# Mutating a minibinder against a Spirochaetales 8-oxo-dGTP diphosphatase

The binder covers a surface of the target, 8-oxo-dGTP diphosphatase from Spirochaetales, where strands bearing aromatic and aliphatic side chains meet loop and helical segments. All structures and binding outcomes here come from a structure prediction model, and none is measured in an assay.

Target sequence: MSKVSIACIALLNGKILVAHRNPTGQMGGRWEFPGGKVEPGETDKEAVVREIKEEFGITVVYVGKKIAETSFIHNEEKVLLHAYRIYVPHDGIEKKYTLTEHTEYNWIPVEDVAKLNFVDSDLLLYPKVKSYILEELKK

Starting binder, 77 residues: MKELEKLFEKVAKDINNPLIVATYTEVFFNAEYESPDDKKRFLYKFLKKLIKYGSPESKKIGKKFLKKFIKIFGEQQ

In silico complex, binder last:
Amino acid sequence: MSKVSIACIALLNGKILVAHRNPTGQMGGRWEFPGGKVEPGETDKEAVVREIKEEFGITVVYVGKKIAETSFIHNEEKVLLHAYRIYVPHDGIEKKYTLTEHTEYNWIPVEDVAKLNFVDSDLLLYPKVKSYILEELKK
Amino acid sequence: MKELEKLFEKVAKDINNPLIVATYTEVFFNAEYESPDDKKRFLYKFLKKLIKYGSPESKKIGKKFLKKFIKIFGEQQ
């Protein structure tokens, strides 16, 4: 059974949520889309809700569609990475989240992902995430 | 019962909270429905309640999104 991770794409006022990893570890000090591993017995959508609550202290309002997926090899294992559009309360830009796994977060235009030192696996998602977000902004 | 109907009932309990109303209205416009007709009926039902029963701030949100509804579906006549 392949390991699955989820990445979460929240959009408020034309900006998406990104978070800066703690400085330790292999990808330490890099930016990422919020997310994490899907646990045994858990669906992707359950993992989205759990990870966002754990990492930012907020309750996801609605888990939208899977907007992108990719795979990569980590320690000789195939890892599936599934990106979901998520909806969070609209006060997210004004509110200060309580972080448990990150040093900081920011709401940025999707184009600015390319300017950040991003986690490699999330960059595999980025072309599709960017296309999706730019289309959402036309609505 | 669909997930969207459960969310509708949650919003009804907080119809006078403009943050909750704004957040859930966006969800309803972007959610997946079984058909365009289902989306149209659900959205219209929700917007009508918001405009009829909401506080002034919630009514303002409802009127703003009614304009978007008309852009998407045309007149509701």

The binder's second helix supplies most of the starting interface. Its Leu19 rests on target His90 and Asp91, Thr23 hydrogen-bonds to the His90 backbone, and Glu26 forms a salt bridge with target Arg85. Each trial mutates the baseline, the best binder so far.

## Trial 1: leucine 19 to serine

The call for leucine 19 to serine is that predicted binding is down. Leu19 lies against target His90 and Asp91, whereas the serine variant cannot be placed reliably. The smaller side chain may give too little support in this setting.

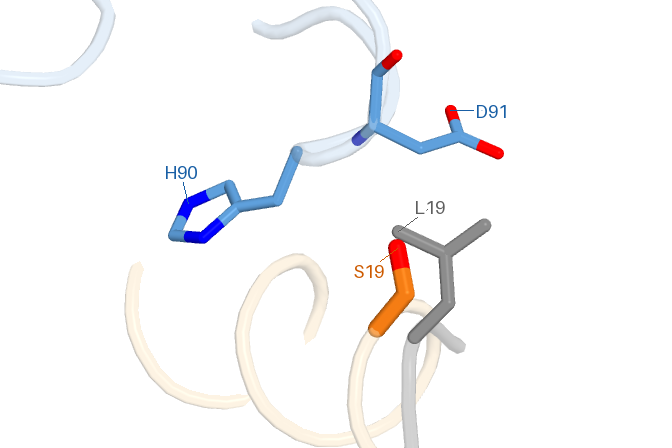
Leucine 19 to serine, with the old side chain gray, the new one orange, and target His90 and Asp91 blue. Each close-up shows one of several predicted models, with close polar atoms joined by dashes; only those that persist from model to model count as bonds in the text.

## Trial 2: glutamate 3 to methionine, glutamate 26 to tryptophan, asparagine 30 to methionine

In essence, these mutations push predicted binding downward, and the pose becomes uncertain. In the baseline, Glu3 touches target Tyr62, while Glu26 and Asn30 touch target Tyr87. Tryptophan cannot reproduce the salt bridge to target Arg85, which is one possible cause.

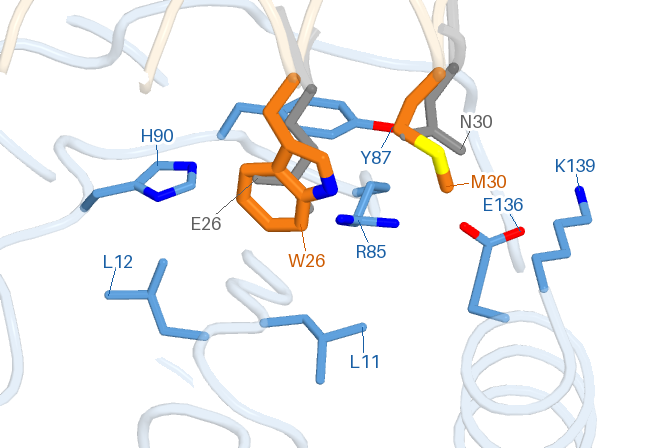
Glutamate 26 to tryptophan and asparagine 30 to methionine, near target Arg85, Tyr87 and His90.

## Trial 3: leucine 19 to serine, isoleucine 20 to leucine

With this pair, modelled binding rises, and both mutations enter the baseline. Ser19 makes a backbone-to-backbone hydrogen bond with target His90, and Leu20 reaches target Pro89, where Ile20 has no steady contact. Binder Glu3 also gains a salt bridge to target Lys45. Since Ser19 alone fares worse, Leu20 makes the difference, perhaps by anchoring this end of helix 2.

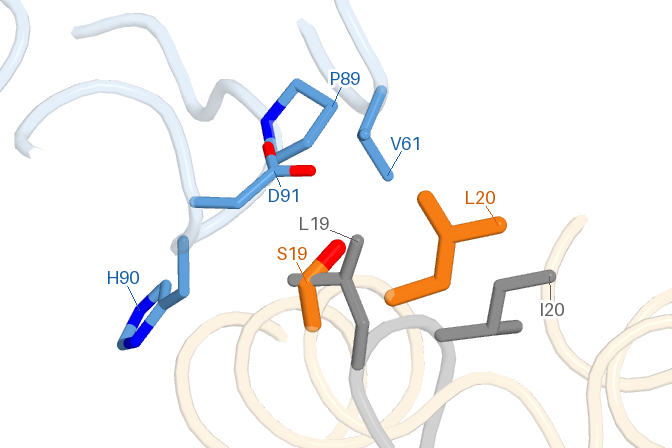
Leucine 19 to serine and isoleucine 20 to leucine, near target Pro89, His90 and Asp91.

## Trial 4: glutamate 3 to phenylalanine, alanine 22 to asparagine

These mutations are expected to weaken the complex greatly. Phenylalanine cannot keep the salt bridge to target Lys45, and asparagine may fit less well than alanine against target His90. No dependable pose emerges to distinguish these explanations.

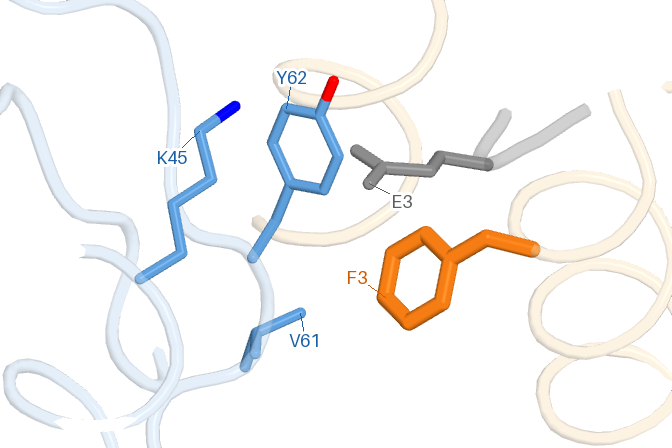
Glutamate 3 to phenylalanine, near target Lys45, Val61 and Tyr62.

## Trial 5: leucine 20 to glycine, glutamate 32 to aspartate

The prediction for this pair is that binding is sharply down, with the binder's placement unresolved. Glycine removes the side chain resting on target Pro89 and may loosen helix 2. Glu32 only grazes target Lys65 in the baseline, but shortening it could also contribute.

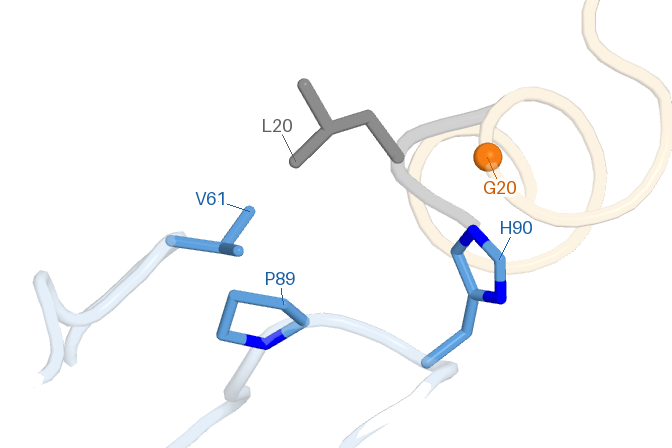
Leucine 20 to glycine, near target Val61, Pro89 and His90.

## Trial 6: glutamate 3 to tyrosine, leucine 4 to methionine

Together, these helix 1 mutations push computed binding downward. Tyr3 trades the salt bridge with target Lys45 for contact with target Tyr62 and a hydrogen bond to the Val61 backbone. Met4 only brushes Tyr62, which Leu4 lies against. The binder shifts and Leu20 leaves target Pro89, so the losses appear to outweigh the gains.

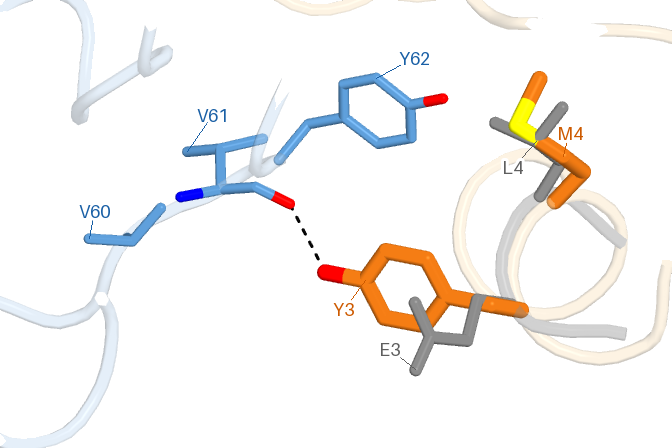
Glutamate 3 to tyrosine and leucine 4 to methionine, near target Val61 and Tyr62, with the old binder overlaid on the new pose.

## Trial 7: alanine 31 to valine

With alanine 31 to valine, binding rises according to the model, and the mutation is kept. This loop position goes from no steady contact to resting on target Tyr62, probably because the larger nonpolar side chain can reach the ring. Binder Asn30 also meets target Glu136, although Glu26 now lies near that like charge.

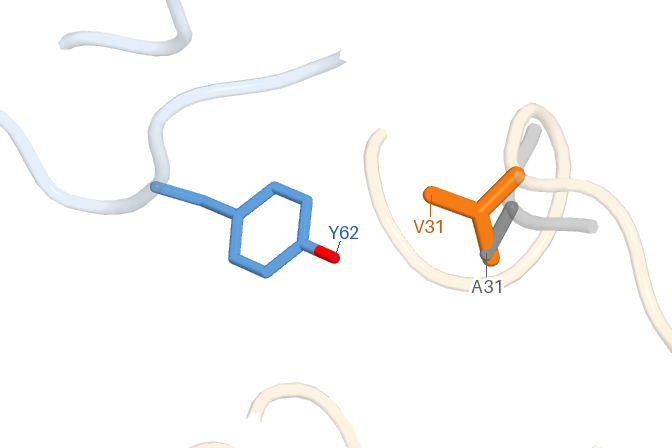
Alanine 31 to valine, beside target Tyr62.

## Trial 8: phenylalanine 8 to tyrosine, valine 11 to alanine

This pair is expected to strengthen the complex and joins the baseline. Neither helix 1 position touches the target consistently, before or after, so the contacts do not explain the gain.

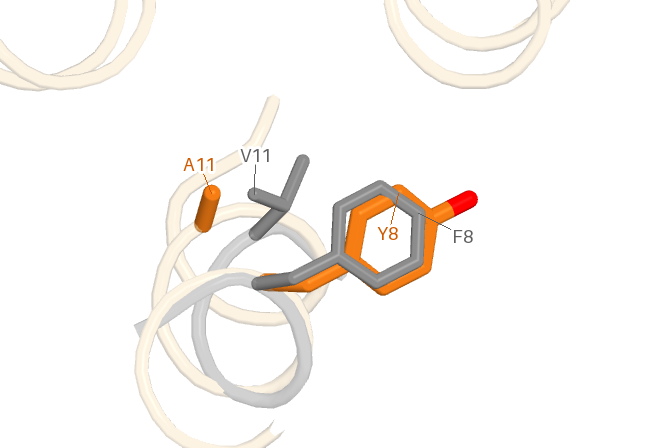
Phenylalanine 8 to tyrosine and valine 11 to alanine, with no target residue close enough to draw.

## Trial 9: glutamate 32 to leucine

The call for glutamate 32 to leucine is that predicted binding is far down. In the current baseline, this loop glutamate forms a salt bridge with target Lys65, whereas leucine finds no lasting partner. New contacts from binder Tyr33 and Lys68 to target Lys139 do not compensate, suggesting that the charge pair matters.

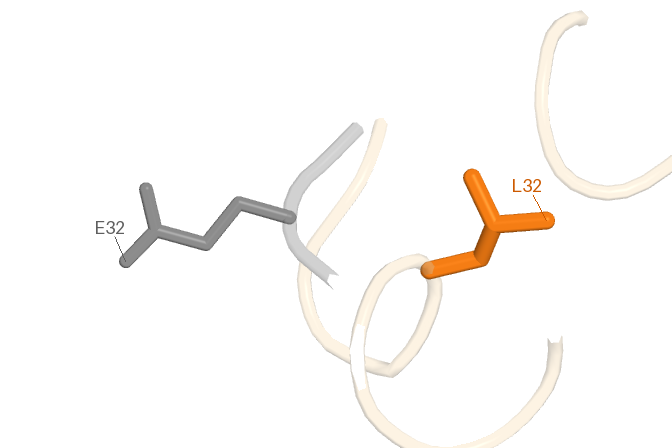
Glutamate 32 to leucine, with the old binder overlaid on the new pose.

## Trial 10: alanine 22 to glutamate, leucine 43 to isoleucine, phenylalanine 73 to tyrosine

Overall, these mutations push predicted binding upward, and all three are carried forward. Glu22 lies against target His90, as Ala22 does. Positions 43 and 73, in helices 3 and 4, remain without steady target contacts, leaving the source of the gain unclear.

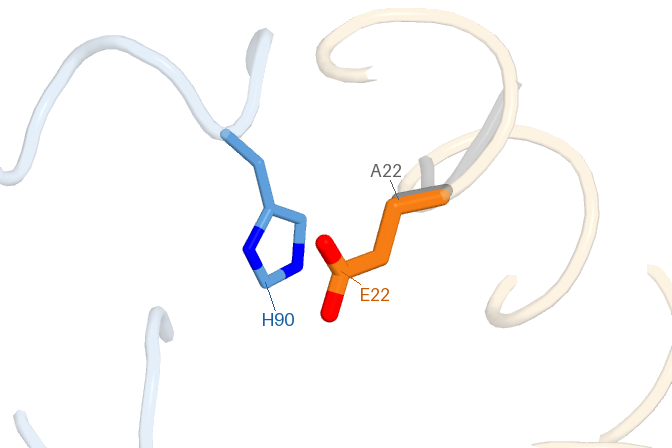
Alanine 22 to glutamate, beside target His90.

## Trial 11: leucine 7 to alanine, glutamate 22 to aspartate, asparagine 30 to arginine

With these mutations, modelled binding drops steeply. Ala7 still touches target Tyr62, Asp22 adds a hydrogen bond to target His90, and Arg30 gains a salt bridge with target Glu136. However, Arg30 also approaches the positive target Arg85, and Ser19 loses its backbone bond to His90. Either cost might outweigh the new bonds.

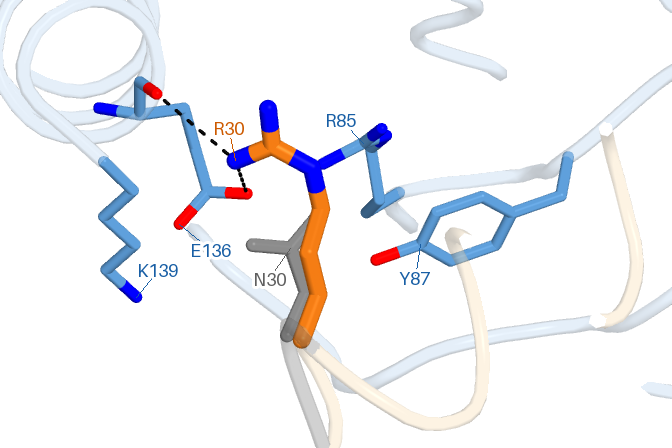
Asparagine 30 to arginine, near target Arg85, Tyr87 and Glu136.

## Trial 12: threonine 23 to lysine, glutamate 26 to glutamine

This pair is expected to weaken the complex severely and yields no trustworthy pose. Baseline Thr23 nestles against target Val61, Tyr87 and Val88, hydrogen-bonding to the Val88 and His90 backbones. A long, charged lysine probably fits poorly there, though replacing Glu26, which also bonds to His90, may contribute.

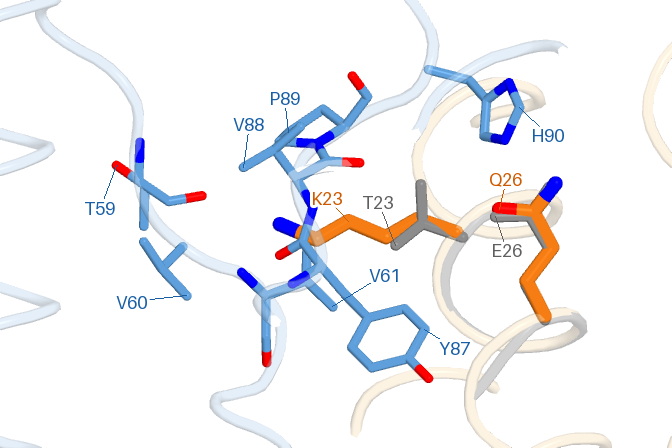
Threonine 23 to lysine and glutamate 26 to glutamine, overlaid on the earlier pose near target Val61, Tyr87 and His90.

## Trial 13: glutamate 3 to glycine, threonine 23 to leucine

In short, these mutations push computed binding far downward. Leu23 keeps threonine's nonpolar contacts but has no hydroxyl to offer the target backbone. Gly3 gives up target Tyr62, and binder Ser19 loses target His90 and Asp91, so several losses may share responsibility.

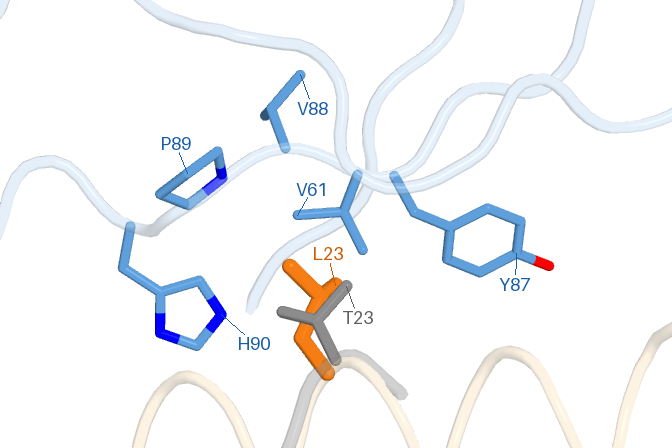
Threonine 23 to leucine, near target Val61, Tyr87, Val88 and His90.

## Trial 14: serine 19 to glutamate, glutamate 22 to alanine

With this pair, predicted binding falls sharply. Ala22 still touches target His90, but Glu19 loses serine's backbone bond to that residue. It also places a negative charge against target Asp91, which is plausibly repulsive.

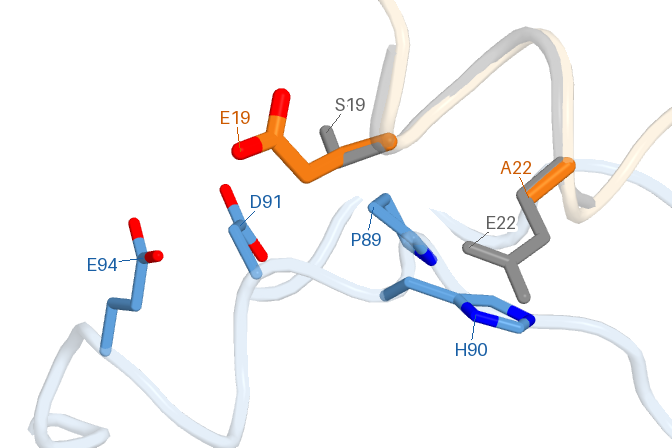
Serine 19 to glutamate and glutamate 22 to alanine, near target His90 and Asp91.

## Trial 15: glutamate 22 to histidine, glutamate 26 to leucine

These mutations are expected to leave binding about unchanged and are not adopted. Leu26 loses glutamate's hydrogen bond to target His90 and only skims target Tyr87. New hydrogen bonds from His22 to His90, and from Ser19 to target His90 and Asp91, may offset that loss.

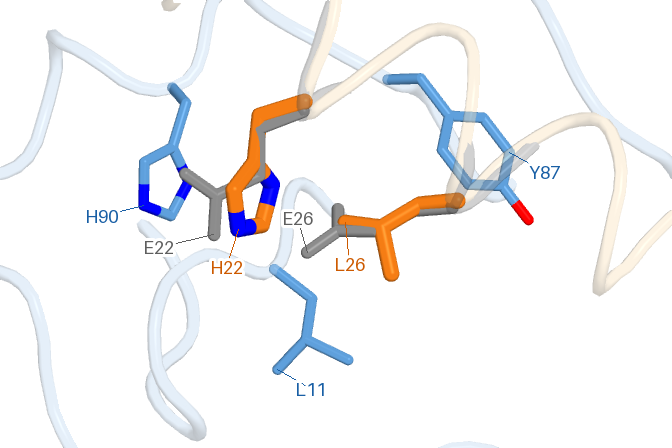
Glutamate 22 to histidine and glutamate 26 to leucine, near target Tyr87 and His90.

## Trial 16: glutamate 26 to serine, lysine 68 to tyrosine

The prediction for this pair is that binding is far down. Ser26 loses the bond to target His90, although binder Glu22 gains one. Position 68, in helix 4, only grazes target Lys139 either way. The contacts do not explain why this fares so much worse than the preceding trial.

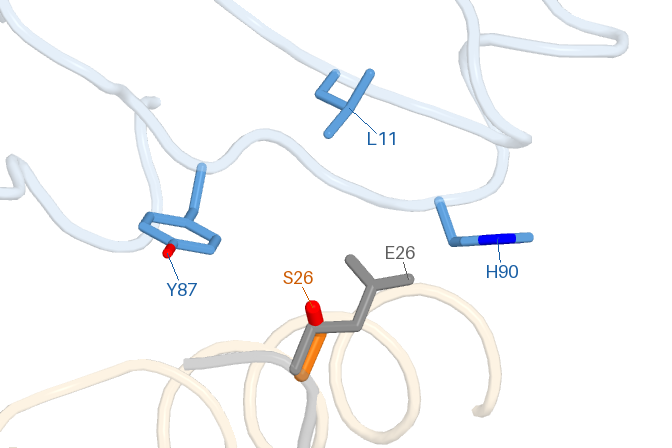
Glutamate 26 to serine, near target Leu11, Tyr87 and His90.

## Trial 17: glutamate 26 to phenylalanine, asparagine 30 to phenylalanine

Together, these mutations push modelled binding steeply downward. The rings touch target Tyr87 and Lys139, respectively, but forfeit hydrogen bonds to target His90 and Glu136. Binder Glu32 also loses its salt bridge. Nonpolar contact seems a poor substitute for this set of polar links.

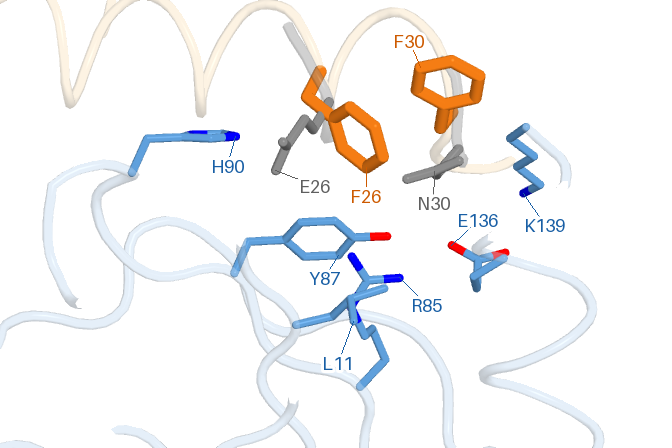
Glutamate 26 and asparagine 30 to phenylalanine, near target Tyr87, His90, Glu136 and Lys139.

## Trial 18: threonine 23 to isoleucine, glutamate 32 to lysine

With this pair, binding drops heavily according to the model. Ile23 keeps threonine's packing and adds target Pro89, but loses the hydrogen bonds to the target backbone. Lys32 reverses the charge that pairs with target Lys65 and makes no stable contact. Either mutation could account for the drop.

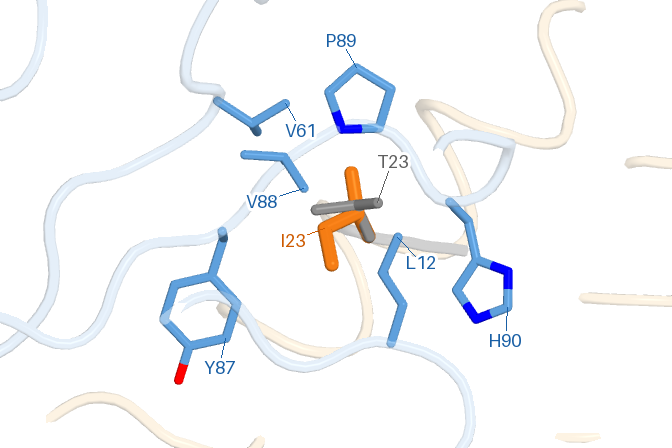
Threonine 23 to isoleucine, near target Val61, Tyr87, Val88 and Pro89.

## The resulting design and the target's preferences

The best design is the baseline set in trial 10, which has a confidently modelled interface and is predicted to bind far better than the start. It carries the new residues Tyr8, Ala11, Ser19, Leu20, Glu22, Val31, Ile43 and Tyr73.

Final binder: MKELEKLYEKAAKDINNPSLVETYTEVFFNVEYESPDDKKRFIYKFLKKLIKYGSPESKKIGKKFLKKFIKIYGEQQ

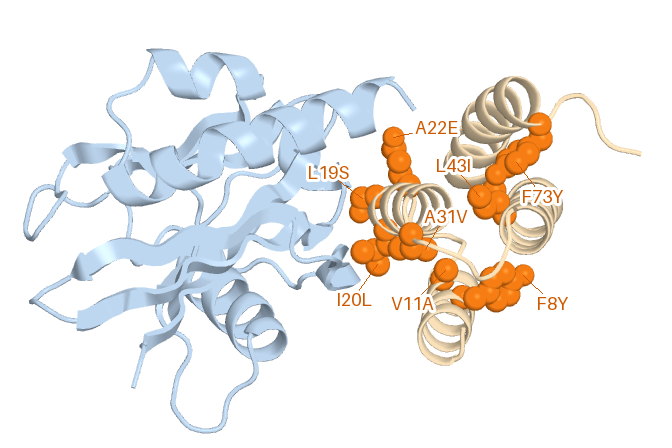
The whole final complex, with the target pale blue, the binder pale orange, and side chains that differ from the start as orange spheres.

The predictions favor a helix that brings nonpolar side chains to the target's strands and adjoining loop: binder Leu20 on Pro89, Tyr24 on Val61, and Val27 on Tyr62 and Tyr87. Binder Glu3, Leu7 and Val31 also cover Tyr62, with valine preferred to alanine at position 31.

They also favor specific polar partners. Compact Thr23 both packs and hydrogen-bonds to the target backbone, and Ser19, when accompanied by Leu20, bonds through its backbone to target His90. Binder Glu22 and Glu26 meet that same histidine, Asn30 bonds to target Glu136, and acidic Glu32 pairs with target Lys65.

The predictions most directly disfavor losing the charge at binder position 32. On the less certain evidence of combined mutations, they also disfavor larger residues lacking a hydroxyl at 23, glycine at 20, glutamate at 19, bulky or positive residues at 30, and replacing Glu3. Among the replacements tried for Glu26, only leucine accompanied by His22 roughly preserves predicted binding.